# Editing a nanobody against an arthropod fatty-acid binding protein

The target was a cytosolic fatty-acid binding protein domain-containing protein from Arthropoda.

Target sequence, possibly a single domain: MSFVGKWKLTTQENFDDYMKAIGVGMANRMLAKAATPQVEYTVAGDNWTIVTTGLKDTTAKFKVGVEQDDETTDGRKVKTVYTLESPTKLVQKEKWDGKEATLIREVNGDELKVTITLDAVVCTRNYKRV

Starting nanobody, numbered sequentially rather than by an antibody scheme: QVKLEESGGGLVQAGRSLRLSCAASEHLSNFDVLGWFRQAPGKERESVAVIRIGKDYISYADSVKGRFTISRDNAKKTLYLQMNSLKPEDTAVYYCAAFRGFFSDDDSWGQGTQVTVSS

The predicted pose of the binder on its target:
């Protein structure tokens, strides 16, 4: 599975704008912009685990195709669903307070690109395999 | 609300050093994250140096790596920023901040201390 393993953030664009749009306060945005988190994917059939270590450690566990309640790192209570569109493309939709963000995770070899779209804001976060 | 008070700012020539202090009204271990931030005229506030308390993780902005050092004295409830090899680009109001969590509106900021670096 191309996602499985550890990844470290290398570059990002428009992350501050995305954080503003989801309601993250200035202090936390300044801290989060400075952070270089690592993520680890583990997969057992349709059951996925994404562990993030960084300024704030989190664990996301989900079953592909099943909508669930979750809490985001920034504290939003969301309904979310993950769809595996191909072996290298995982699409997540998050819904809260009448809003919807789409997170597209794409693996190309040792590179993982996460594209987050919320309304007019498009944020990219790029990771390298470690 | 925790009270944070910065001191040690001033006017200094490029190449010189300053040490900033931030006195907290409670134990530093009560927070998840402590940091120094700065804001130059016409610019957004930016992070300078961050300590993640429970993980002993320290991170610096690229622009200050190798020149600035964040540290703390738990007994004195004080956070420090040692600023060496100062440049005119370091001119800003410097703030300390303390955070109890990422999901809280509980962010606490000091009043700021001016650092001016002359060429």

All structures and binding changes here were computed, not measured, and reflect how a prediction model rated each variant's interface.

## Step 1: V50D

The binder's V50, in CDR2, rested against target L31. With aspartate there, the design ranked worse, and the starting sequence remained the parent. No reliable pose emerged, but placing a charge against a leucine was probably costly.

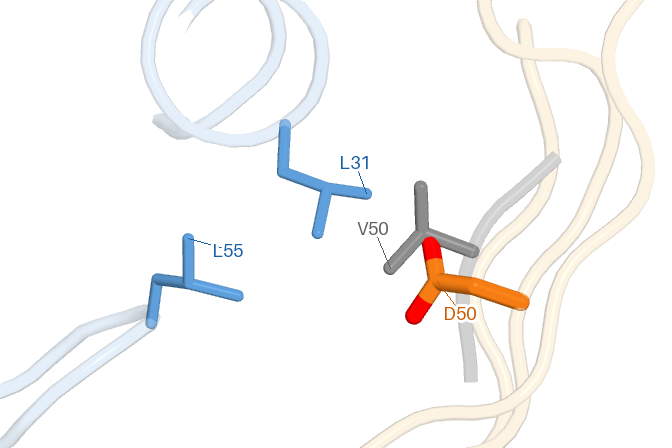
V50D near target L31 and L55, with the old side chain gray, the new one orange and target residues blue. In every panel, a dashed line is a polar contact in that particular model; a bond that most other predictions lack is treated as absent in the text.

## Step 2: R52F+G101L

R52 in CDR2 lay against target L55, while G101 in CDR3 only grazed target N28. The pair of edits left the ranking about level and was not kept. In a shifted pose, F52 touched target L31 and L55, and L101 reached target L55 and K56. Contacts with target M30 and G75 were lost elsewhere, so the added hydrophobic packing may simply have replaced other interactions.

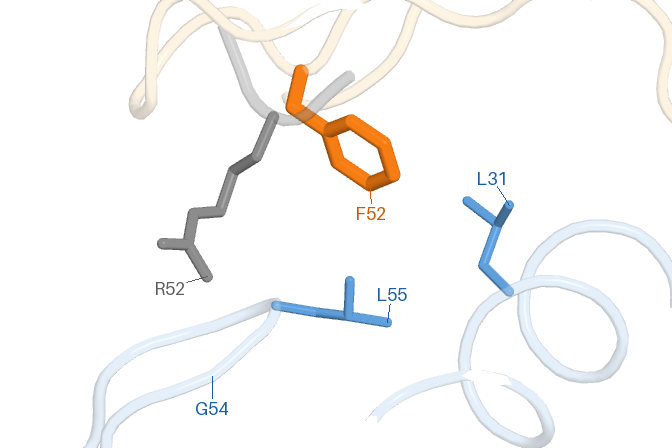
R52F with target L31, G54 and L55.

## Step 3: R52Y+F102R

This step put tyrosine at R52, beside target L55, and arginine at CDR3's F102, which touched target N28. The variant ranked worse and was dropped. It could not be placed with confidence, so contacts offered no explanation. Exchanging an aromatic ring for a charge at 102 was a plausible cause, though either edit could have contributed.

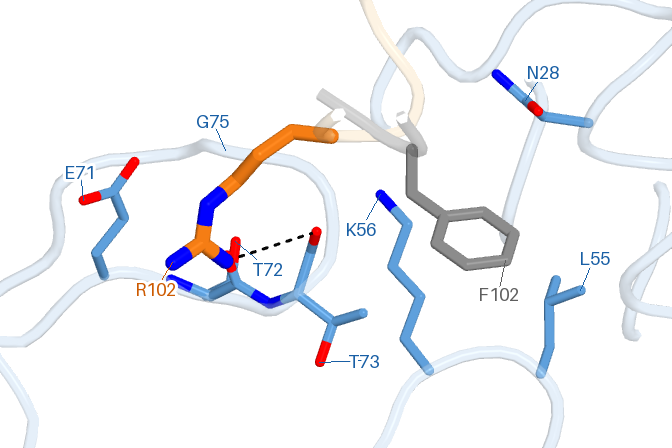
F102R among target residues including N28, L55, K56 and T73.

## Step 4: D107L

D107 in CDR3 had no consistent contact with the target. Its replacement by leucine ranked far better and became the parent.

L107 packed against target A27, and the binder shifted. CDR2 gained contacts: V50 met target L55, R52 formed a salt bridge with target D57, and Y57 hydrogen-bonded to the backbone of target T36. Some contacts with target M26, M30 and G75 disappeared. The benefit may have come as much from this repositioning as from leucine's own contact.

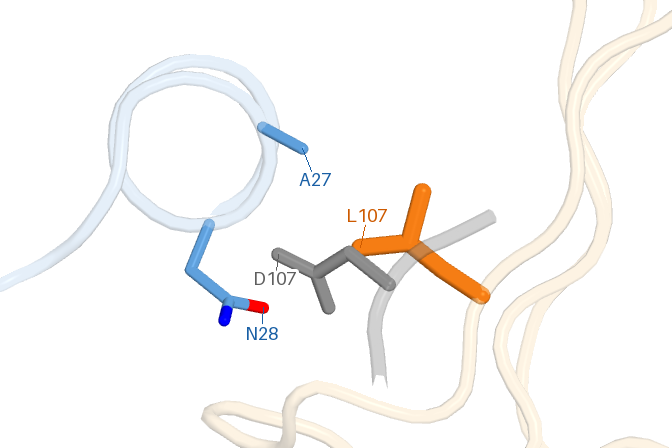
D107L beside target A27 and N28.

## Step 5: Y57D+S59L

In CDR2, Y57 lay on target G54 and L55 and bonded to the backbone of target T36, while S59 hydrogen-bonded to the backbone of target A34. Changing both made the design rank far worse, so the parent stood.

The new aspartate found no steady partner. L59 reached target L55, but binder V33 and V50 lost it. Removing a broad ring and both backbone hydrogen bonds probably loosened this edge of the interface.

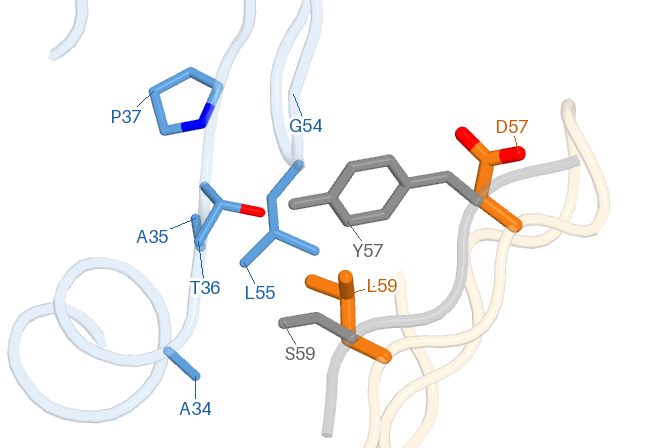
Y57D+S59L with target A34 to P37, G54 and L55.

## Step 6: V33F+R52N

V33 in CDR1 touched target L31 and L55. R52 packed against target L55, bonded to the backbone of target G54 and L55, and paired with target D57. This combination ranked better, and both edits were carried forward.

F33 met the same leucines, and N52 kept the backbone bond to target L55. Binder K55 now bonded to the backbone of target G54 and lay against target D57, although binder Y57 lost its hydrogen bond. The larger ring may have covered the leucines more fully while K55 took over part of arginine's role, but this step did not separate the edits.

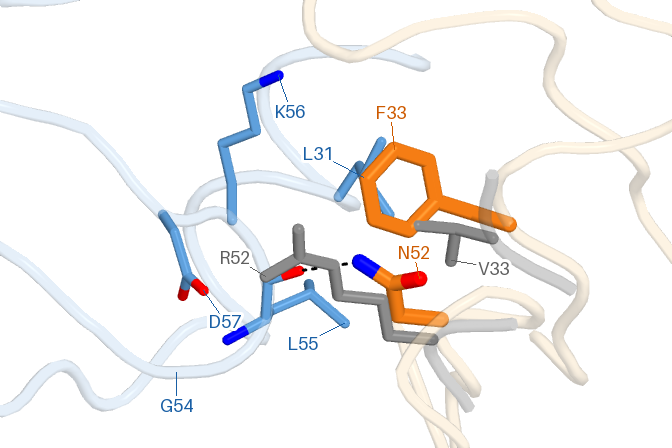
V33F+R52N with target L31 and G54 to D57.

## Step 7: G101L+D105V

Both CDR3 positions were marginal contacts, G101 brushing target L31 and D105 brushing target N28. The design ranked far worse and was discarded. Without a trustworthy pose, the cause stayed uncertain. Glycine permits unusual backbone angles and aspartate often suits turns, so bulkier hydrophobic residues may have distorted the loop.

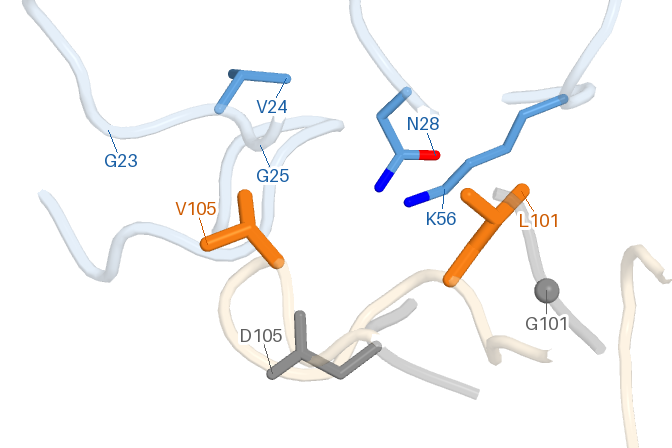
G101L+D105V with target G23 to G25, N28 and K56.

## Step 8: F33W+F103T

F33 covered target L31 and L55. F103 in CDR3 nestled among target M19, V24, N28, A32, T73 and D74, its backbone bonding to N28. The result ranked far worse, leaving the parent unchanged.

W33 still touched both leucines, but T103 made no consistent contact, and binder N52 and K55 lost their bonds to the target backbone. Threonine was probably too small and polar for the site that F103 had filled, though tryptophan's bulk may also have disturbed CDR2.

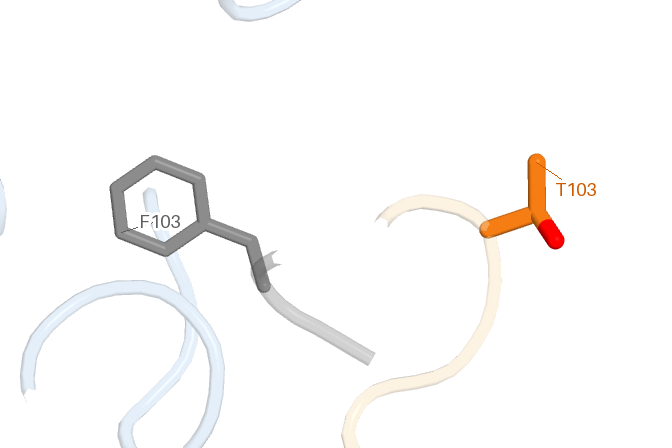
F103T, with the old binder laid onto the new pose and no target residue near enough to draw.

## Step 9: N52I

The binder's N52 hydrogen-bonded to the backbone of target L55. Isoleucine ranked far worse in its place and was not adopted. I52 packed against L55 without the bond, while binder V50, K55 and Y57 each lost packing along the same target loop. In this parent, a polar side chain at 52 appeared to keep CDR2 aligned in a way that hydrophobic contact could not.

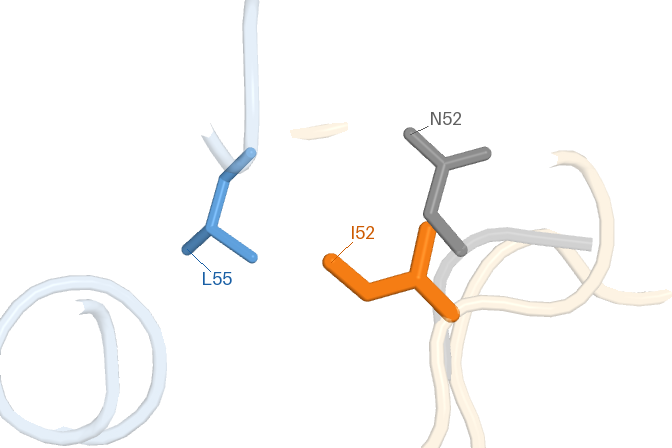
N52I beside target L55.

## Step 10: Y57L+F99Y

Y57 rested on target G54 and L55, and F99 in CDR3 on target A27 and L31. Together the edits ranked far worse, and neither was kept.

L57 retained only target G54. Y99 preserved its packing and added a hydrogen bond to the backbone of target A27, while binder S59 picked up target L55. These modest changes did not readily explain so large a fall. Losing the ring at 57 or partly burying a hydroxyl at 99 might have been responsible.

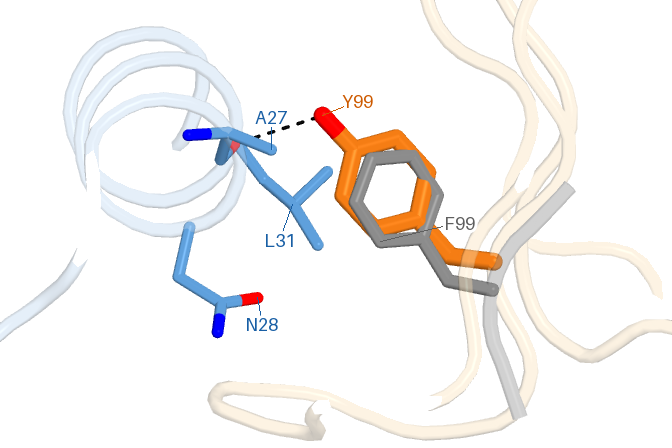
F99Y with target A27, N28 and L31.

## Step 11: D105G+L107D

D105 made only glancing contact with target N28, and L107, here returned to its original aspartate, lay against target A27. The variant ranked better and took over as parent.

G105 remained peripheral, and D107 held the A27 contact, so leucine was not required there. Binder F102 gained packing with target L55 and a backbone bond to target N28, while binder S104 lost its own bond to N28. Glycine may have let CDR3 settle differently, although its effect was not isolated.

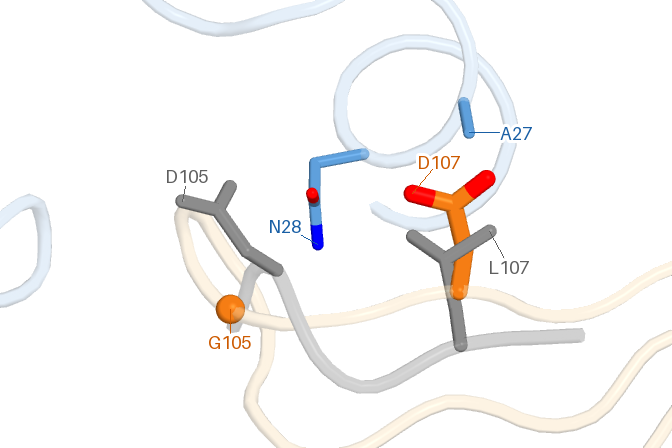
D105G+L107D near target A27 and N28.

## Step 12: Y57L+F99T

These edits removed two rings, Y57 from target G54 and L55, and F99 from target A27 and L31. The design ranked far worse and was set aside.

The pose moved, leaving L57 without a steady contact and T99 against target N28. Binder D107 gained contacts along target G25 to A27, but CDR2 lost interactions with target A34, L55 and D57. The smaller side chains probably could not support the binder across both the target's helix and its loop.

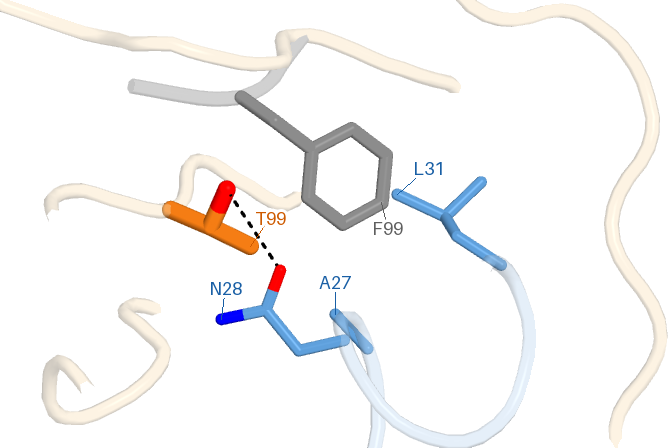
F99T with target A27, N28 and L31.

## Step 13: F33I+F102W

F33 spanned target L31 and L55. F102 touched those leucines as well as target A32 and K56, and its backbone bonded to target N28. Against the parent, which was retained, this pair ranked far worse.

I33 reached only L31, and W102 only L55 and K56, while binder F103 lost target A32. Neither new residue bridged the two leucines, suggesting that shape mattered beyond hydrophobicity.

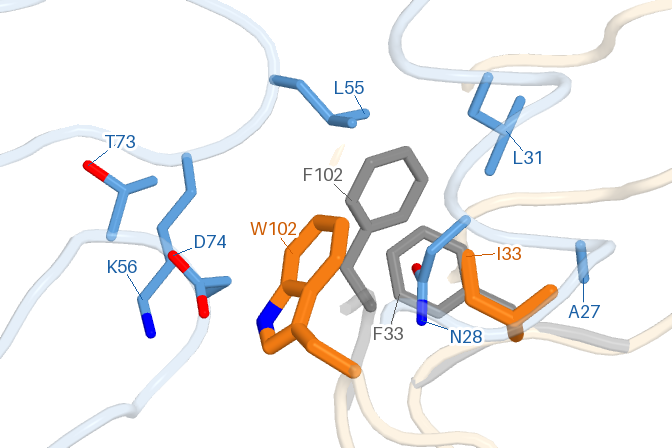
F33I+F102W near target residues including N28, L31, L55 and K56, with the old binder laid onto the new pose.

## Step 14: F33A

Alanine trimmed F33, which lay across target L31 and L55, to a methyl group. This single edit ranked far worse and was rejected. A33 scarcely reached L31, and binder F102 lost both its bond to target N28 and its packing with target A32. The ring at 33 therefore seemed to brace CDR3 as well as cover the leucines.

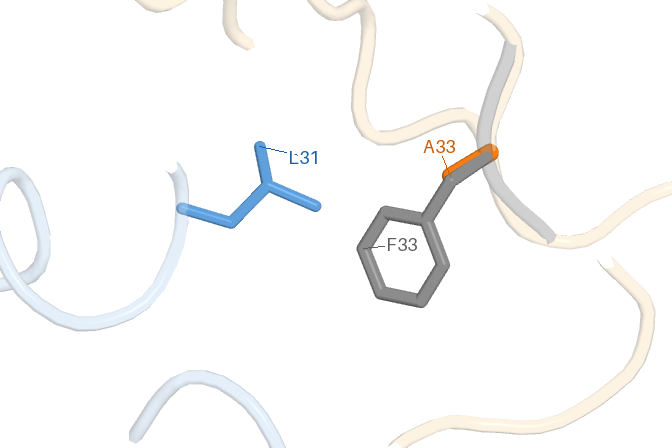
F33A near target L31, with the old binder laid onto the new pose.

## Step 15: F33L+Y57T

Both original residues touched target L55, with F33 also on target L31 and Y57 on target G54. The edited design ranked far worse, and the parent stayed.

L33 kept only L31, and T57 had no stable partner. The binder shifted, bringing framework R45 and W109 onto target M26 as CDR2 lost contacts. The framework packing apparently could not compensate for the reduced coverage of target L55.

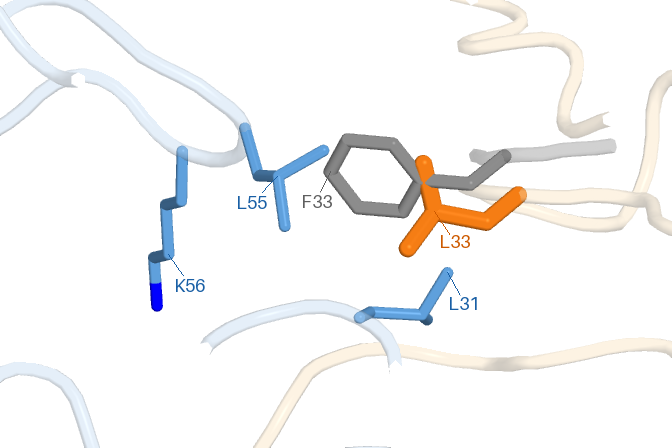
F33L with target L31, L55 and K56.

## Step 16: Y57I+D107E

Y57 lay along target G54 and L55, and D107 sat against target A27. This variant ranked far worse and went no further.

E107 maintained the A27 contact, but I57 merely skimmed G54. Binder F102 lost target L55 and its bond to target N28, touching target T73 instead. Every replacement of Y57 had accompanied a large fall, which pointed to its ring, although each had come with a second edit.

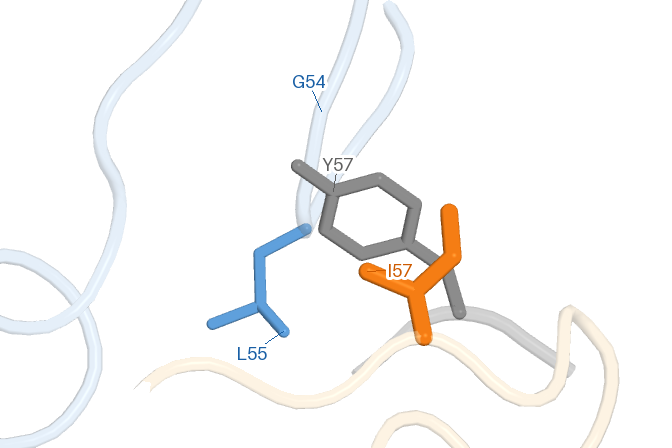
Y57I beside target G54 and L55.

## Step 17: S104T+D107Q

S104 in CDR3 lightly brushed target N28, T73 and D74, while D107 touched target A27. The two edits ranked better and entered the parent.

T104 packed against D74, Q107 stayed on A27, and other contacts were unchanged. Threonine's extra methyl may have improved the fit, or neutral glutamine may have suited the alanine better than a charged group did. Neither could be credited alone.

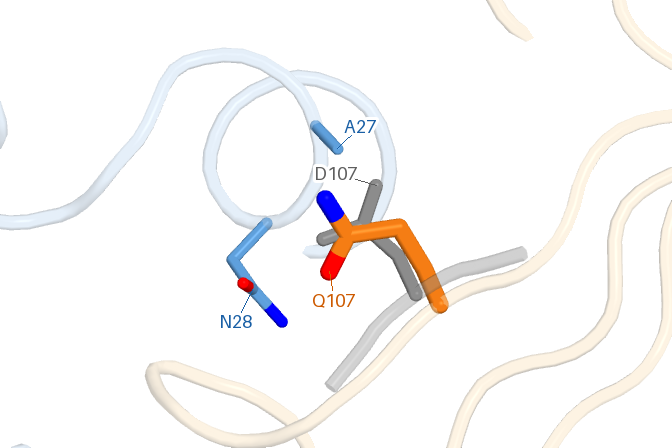
D107Q beside target A27 and N28.

## Step 18: F33V

This edit restored the starting valine at F33, the CDR1 contact with target L31 and L55. The reversion ranked far worse, so phenylalanine stayed.

V33 still touched both leucines, but binder V50 lost target L55, and F102 lost target L31 and its bond to target N28. New hydrogen bonds from binder Y57 to target T36 and from F103 to target N28 evidently did not compensate. As with alanine, a smaller residue seemed to leave its neighbours less well supported.

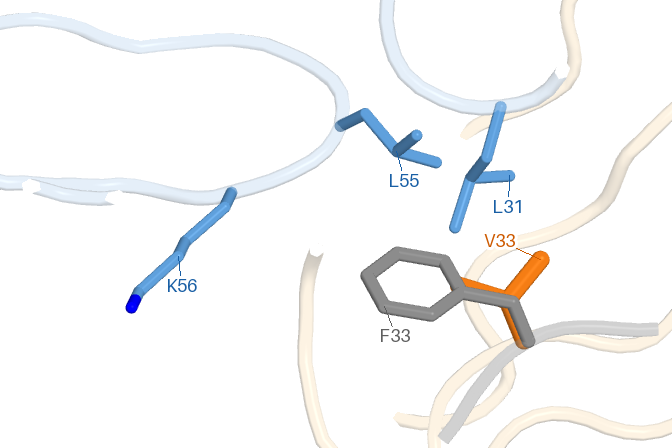
F33V with target L31, L55 and K56.

## The final design and what the target favors

The best design came from step 17 and carried V33F+R52N+S104T+D105G+D107Q. It ranked far better than the start, and its interface was predicted with confidence.

Final sequence: QVKLEESGGGLVQAGRSLRLSCAASEHLSNFDFLGWFRQAPGKERESVAVINIGKDYISYADSVKGRFTISRDNAKKTLYLQMNSLKPEDTAVYYCAAFRGFFTGDQSWGQGTQVTVSS

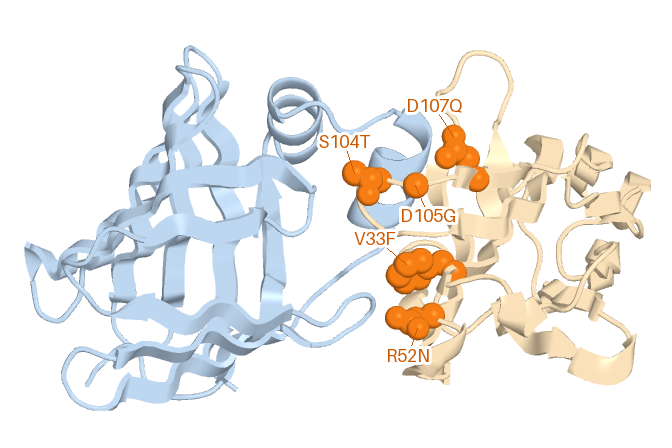
The final complex, with the target pale blue, the binder pale orange and side chains that differ from the start as orange spheres.

The predictions favored aromatic coverage of target L31 and L55. The clearest case was binder F33, which far outranked alanine and valine in single edits. Paired edits also supported keeping Y57 on target G54 and L55, F99 on target A27 and L31, F102 across both leucines, and F103 among target M19, V24 and A32.

Around those rings, the predictions preferred hydrophobic V50 to aspartate and hydrogen-bonding N52 to isoleucine. Binder K55 and S59 supplied further bonds to the target backbone, with K55 also pairing with target D57. CDR3 did best with small T104, flexible G105 and neutral Q107, although several different side chains at 107 could contact target A27.

The changes to avoid, by these predictions, were shrinking or enlarging the interface rings, putting a negative charge at binder position 50, giving up the hydrogen bond at 52, and adding hydrophobic bulk at 101 and 105 together.